# Fitting a minibinder to a phage-family integrase

The starting design is an 86-residue minibinder that lays its first helix and a neighbouring strand against a site-specific recombinase of the phage integrase family from Phocaeicola plebeius (possibly just one domain of it). Every structure and binding outcome here comes from computation, not measurement.

Target sequence: MYHLDPDHKERGFLTEDEIQALSAIKLDNPNFALARDLFLFGCWTGISFTDIKNLTTDNIVEMNGASWIVSKRQKTGVSFQIKLMDIPMQIIKRHEAFRTDKRLFNIGSLDMVNRRIKKIAKRCGIEKPISFHSGRHITLSYSLKTRDLQRLSA

Starting design: QDYFEEIDDELDSLADSIGSIDVEDIYEKKNPNERKRRELVAKMSNEEKAKELYAAAKKAFKGKKGVTVKLEYENGKYHVKVIIYQ

The binder's helix is acidic, and the surface it faces is basic. Its E5 forms a salt bridge with target K122, while D8, D9, D12 and D16 pair with target R115, R116 and K119. On the strand, E24 makes a backbone hydrogen bond to target S109, D25 sits beside target D111, and I26 rests against target M112 and R115.

Each design is compared with the parent, meaning the best design so far. Substitutions are always in the binder.

## The first helix and the strand beside it

What happens with D9→Y, D25→T and I26→K? The design underperforms badly in silico, and no reliable pose emerges. The parent's D9 pairs with target K119, a salt bridge tyrosine cannot make, and lysine at 26 would put a positive charge beside target R115. Either could outweigh removing the charge of D25 next to target D111.

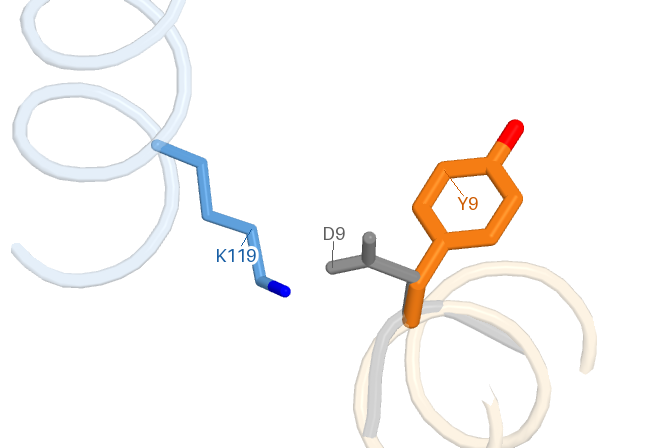
D9→Y near target K119, overlaid on the parent's pose, with the old side chain gray, the new one orange and target residues blue. These views use one predicted model apiece and draw its polar contacts as dashes; only those that persist from model to model count as bonds in the text.

How do D2→S, D8→S and D25→S fare? The predicted effect is positive, and this becomes the parent. S8 replaces the aspartate's salt bridges to target R115 and K119 with hydrogen bonds. S25 still touches target D111 but no longer sets one negative charge against another, a plausible source of the gain. Position 2 has no lasting target contact, and binder D12 loses its salt bridge to target R116. The individual contributions cannot be separated.

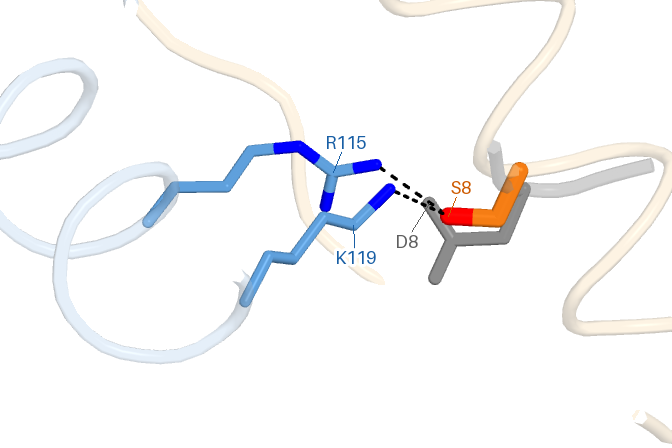
D8→S with target R115 and K119.

What about S8→W, D16→N and V23→F? This is expected to be a much weaker binder, and it cannot be placed with confidence. Tryptophan is a bulky replacement for a serine bonded to target R115 and K119. Asparagine might preserve D16's hydrogen bonds to target N29 and N31, but not its salt bridge to R116. Phenylalanine enlarges a residue that only grazes target M112.

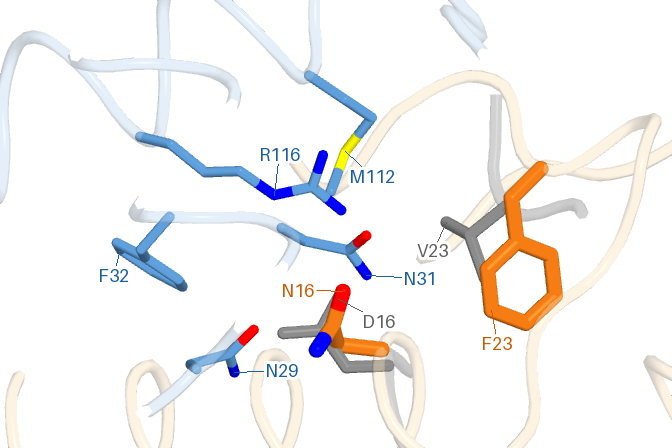
D16→N and V23→F on the parent's pose, with target N29, N31, F32, M112 and R116.

Where do E5→K, S8→G and E24→D lead? The predicted effect is strongly negative, and the pose is uncertain. Lysine reverses the charge facing target K122, while glycine removes the serine hydroxyl and tends to loosen a helix. E24 bonds to target S109 through the backbone, which aspartate could in principle still do.

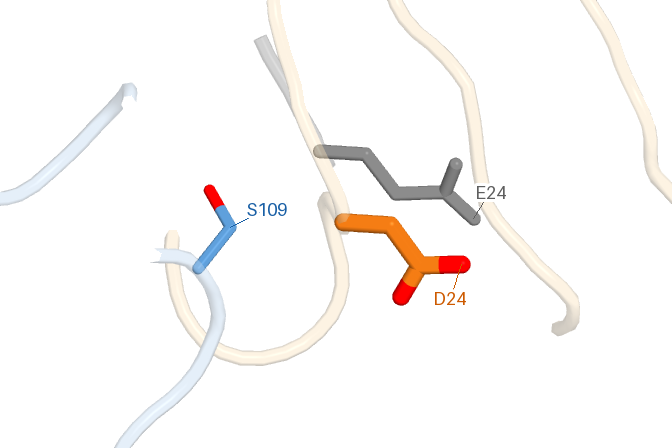
E24→D beside target S109.

What does I26→A do by itself? It underperforms by a wide margin in silico, leaving no dependable pose. Isoleucine lies against target M112 and R115, and alanine keeps only a methyl group there. Since nothing else changes, the loss belongs to this substitution, probably because it strips out hydrophobic contact in a largely polar interface.

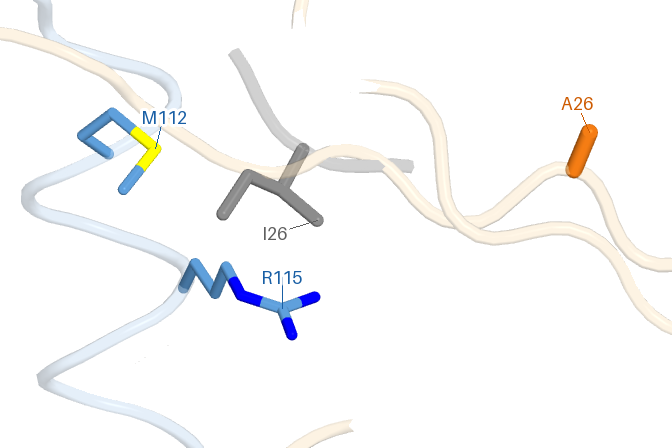
I26→A on the parent's pose, with target M112 and R115.

And D9→N, D12→K and E24→T together? A far weaker binder is expected, with no settled placement. The parent's D9 pairs with target K119, and D12 bridges R115 and K119 while touching F32. Neutralising one and reversing the other probably turns attraction into repulsion. The part played by threonine, at the backbone bond to target S109, is unclear.

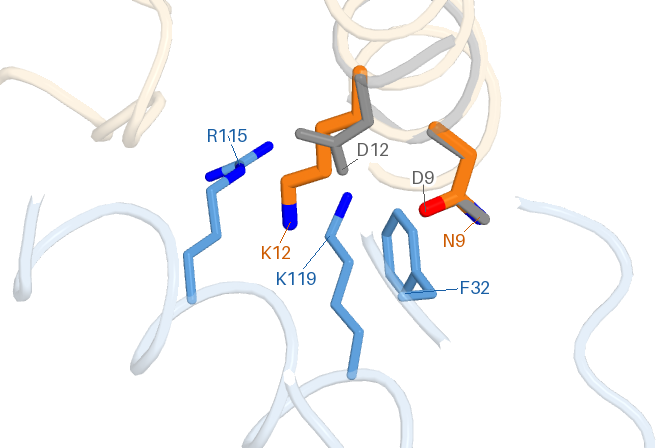
D12→K and D9→N on the parent's pose, with target F32, R115 and K119.

## The connecting loop and the helix face

What comes of G19→P, in the loop after the helix? The design outperforms the parent in silico and takes its place. Neither residue has a sustained contact with the target, and binder I21 loses its contact with target G108, so contacts do not explain the gain. Proline may stiffen the loop between helix and strand in a favourable shape.

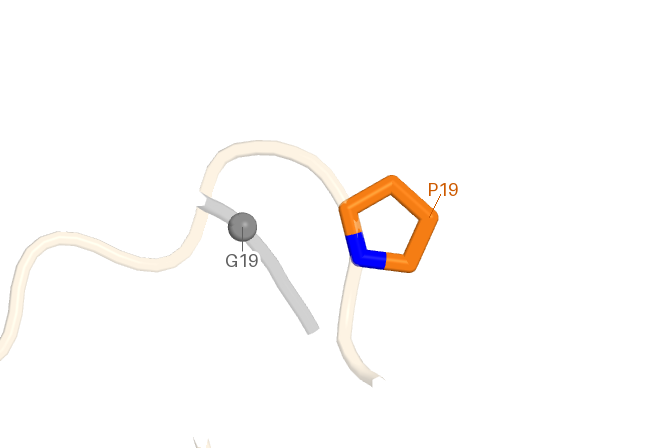
G19→P, with no target residue close enough to draw.

How does the binder take S8→K, D12→F and Y54→L? The predicted effect is large and negative, and no trustworthy pose is found. Lysine brings positive charge to where S8 bonds with target R115 and K119, and phenylalanine gives up D12's salt bridges to the same pair. Y54, on the second helix, has no regular contact with the target.

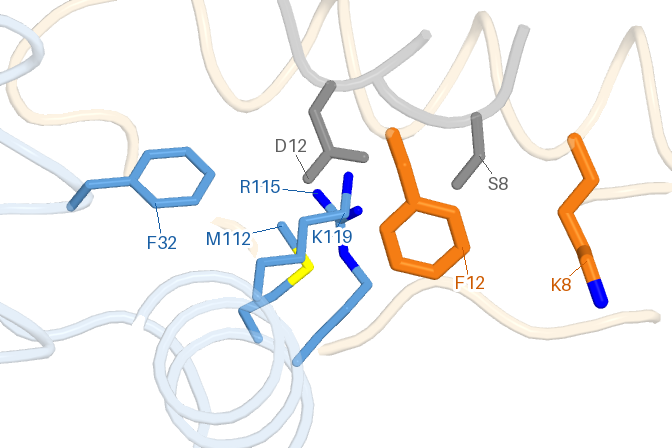
D12→F and S8→K with target F32, M112, R115 and K119.

What follows from E5→S, D16→R and I26→L? This design is expected to bind much more weakly, and it adopts a different pose. S5 loses the salt bridge to target K122 and just brushes K119. R16 hydrogen-bonds to target N31 and N106 but sits near R116, formerly a partner and now a like charge. L26 stays against target M112, trading R115 for S109 and a backbone bond to D111. The new contacts apparently do not repay the lost ones.

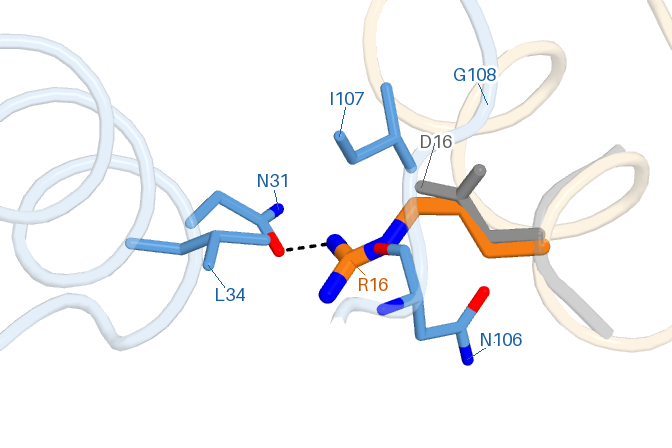
D16→R with the parent overlaid on the new pose, among target N31, L34, N106, I107 and G108.

## Around the target's R115 and K119

What is the result of L14→V, Y27→E and P32→E? A stronger binder is expected, and all three are carried into the new parent. None of these positions holds a contact with the target before or after. However, binder E28 gains a salt bridge to target R115. The substitutions may reposition the strand, or their added negative charge may suit the basic surface, but no single one can take the credit.

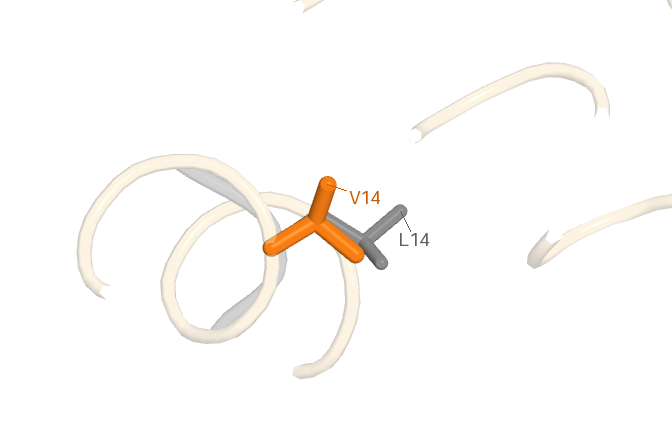
L14→V, with no target residue within drawing range.

What does D9→Y do on its own? The predicted effect is sharply negative. The salt bridge to target K119 disappears, and the tyrosine only skims target K119 and R123. The ring seems to gain almost nothing for the charge it gives up, which may also account for part of the earlier result with D9→Y.

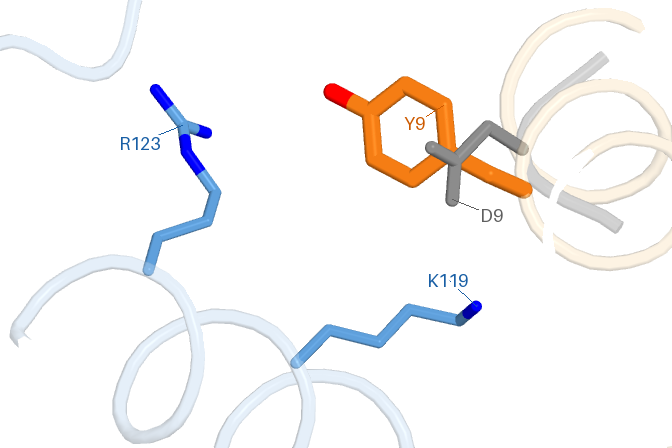
D9→Y with target K119 and R123.

How do S8→A, V23→S and E24→Q compare? They underperform heavily in silico, with no convincing pose. Alanine lacks the hydroxyl that S8 offers target R115 and K119. V23 now nestles against target M112, and serine would make that contact smaller and more polar. Glutamine could retain the backbone bond to target S109, though it removes a negative charge.

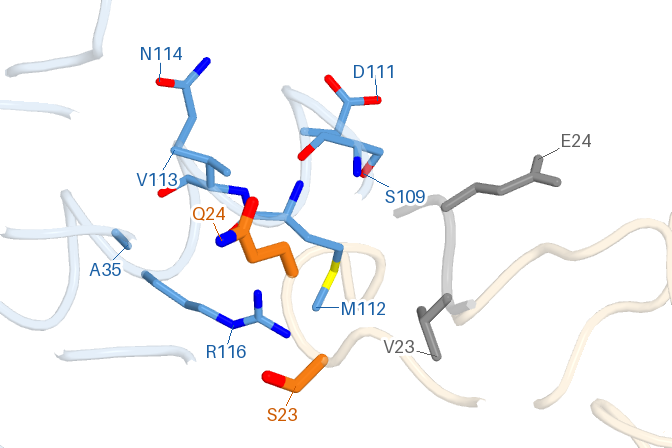
E24→Q and V23→S on the parent's pose, near target S109, D111, M112 and R116.

## Helix ends and strand positions

What if the substitutions are D16→F, E24→Q and L40→I? The design is expected to be a far weaker binder, and its placement is unresolved. Phenylalanine can reproduce neither D16's hydrogen bonds to target N29 and N31 nor its salt bridge to R116. That looks the likeliest cost, since E24 bonds through the backbone and L40 is only at the fringe of target R115.

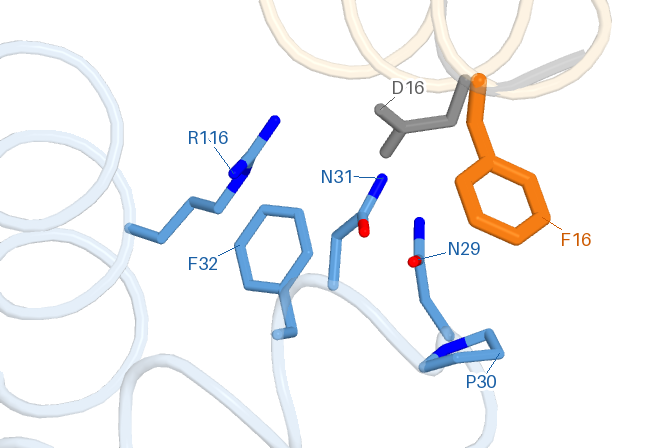
D16→F on the parent's pose, with target N29, P30, N31, F32 and R116.

What do D16→N, S25→A and E28→L bring? The predicted effect is again strongly negative, without a reliable pose. Asparagine and leucine remove the charges that pair with target R116 and R115, respectively, and alanine drops the hydroxyl beside target D111. Keeping roughly the shape of D16 is not enough in this combination.

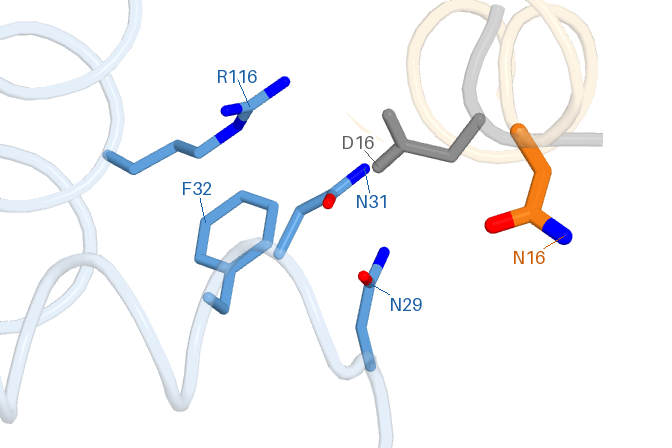
D16→N on the parent's pose, with target N29, N31, F32 and R116.

How does a design with E5→D, I18→Q and Y73→F perform? It underperforms markedly in silico. Yet D5 keeps the salt bridge to target K122, and positions 18 and 73 make no persistent target contact in either design. The contacts leave this loss unexplained, though an effect on the binder's own fold is possible.

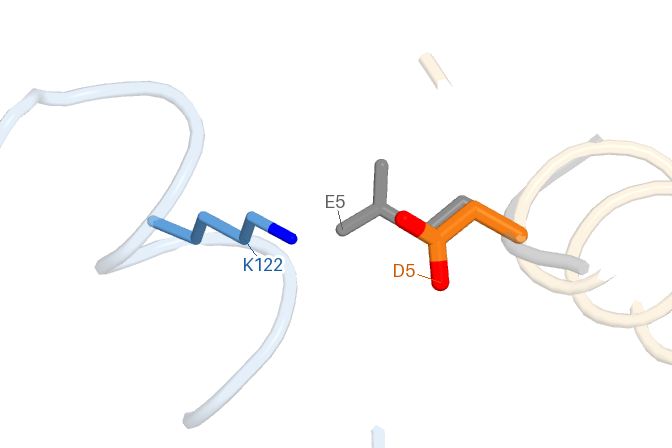
E5→D with target K122.

What happens with E5→M, D12→W and I26→Y? Binding is expected to be much weaker, and no clear pose emerges. The first two substitutions forfeit salt bridges to target K122, R115 and K119. Tryptophan might in principle meet target F32, but nothing shows that it does, and tyrosine may be too large for isoleucine's place against target M112.

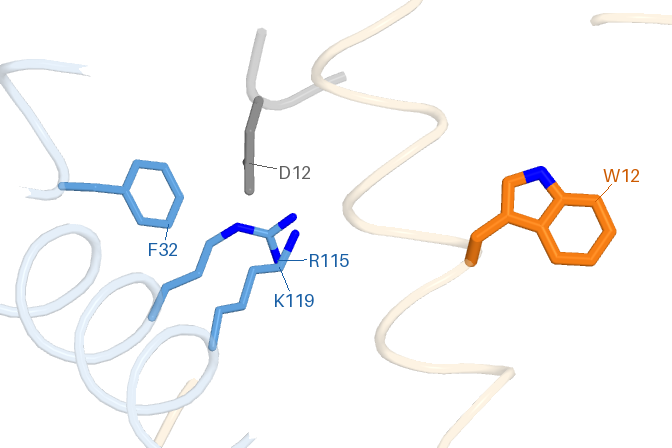
D12→W on the parent's pose, with target F32, R115 and K119.

And S25→M, E28→Q and L40→E? The predicted effect is very negative, with the pose left in doubt. Methionine may crowd target D111, where serine fits, and glutamine cannot keep E28's salt bridge to target R115. The new glutamate at 40, near that arginine in the parent, evidently does not compensate.

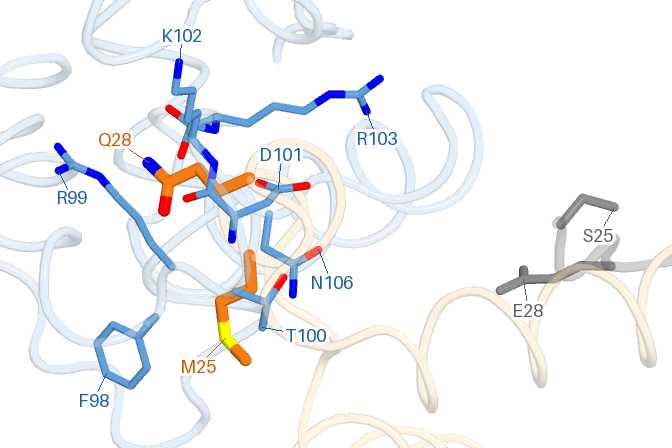
S25→M and E28→Q on the parent's pose, with target F98 through R103 and N106.

Where do E5→Y, E24→T and E28→S leave the design? It underperforms severely in silico and has no dependable placement. It sheds acidic partners for target K122 and R115, along with the charge at 24, where the parent bonds to target S109. Weaker attraction to the basic surface is a reasonable inference.

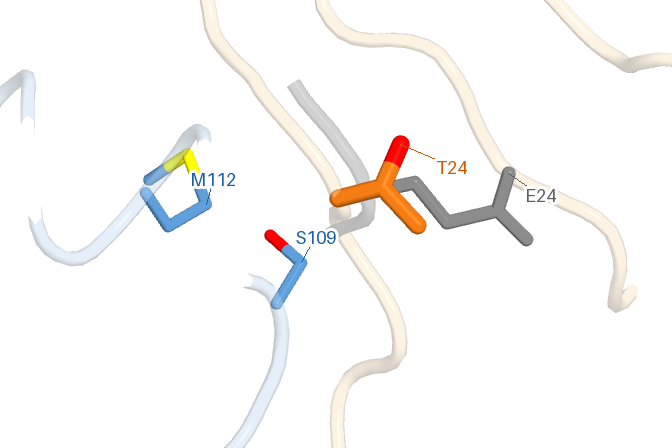
E24→T on the parent's pose, with target S109 and M112.

What about S8→W, D16→Y and E28→Q? A much weaker binder is expected, with no confident fit to the target. Large rings replace small polar groups facing target R115 and K119 at position 8, and N29, N31 and R116 at position 16. Glutamine also forfeits the salt bridge from 28 to target R115.

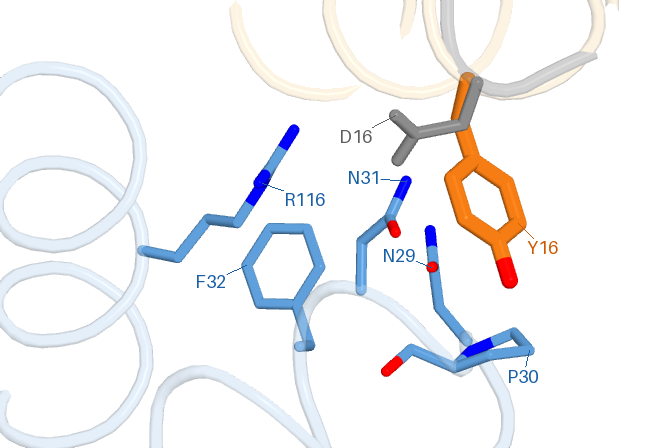
D16→Y on the parent's pose, with target N29, P30, N31, F32 and R116.

## The interface as a whole

The best design carries D2→S, D8→S, L14→V, G19→P, D25→S, Y27→E and P32→E. It far outperforms the starting design in silico, and its predicted interface is confident.

Final design: QSYFEEISDELDSVADSIPSIDVESIEEKKNENERKRRELVAKMSNEEKAKELYAAAKKAFKGKKGVTVKLEYENGKYHVKVIIYQ

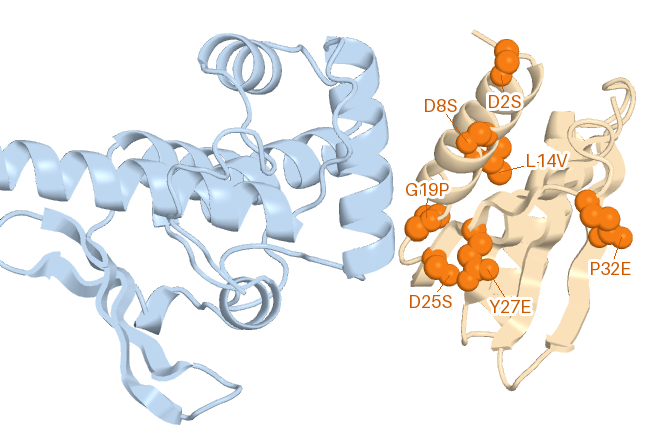
The final complex, with the target pale blue, the binder pale orange and side chains that differ from the start as orange spheres.

The predictions favor a row of acidic binder residues facing the target's basic helix: E5 for K122, D9 for K119, D12 for R115 and K119, and D16 for R116 and the nearby N29 and N31. Binder E28 reaches R115 from the strand. Serine suits position 8, where it can hydrogen-bond, and position 25, where it avoids a like charge with target D111.

They also favor branched hydrophobic side chains against target M112, namely I26 and V23, with E24 holding its backbone bond to target S109. Proline is preferred to glycine at loop position 19.

The evidence is firmest for D9, I26 and P19, where single substitutions isolate the effect, while the other preferences are inferred from combinations. On these predictions, avoid positive charges facing the target's arginines and lysines, aromatic rings in place of the helix's acids or S8, and trimming I26 to alanine.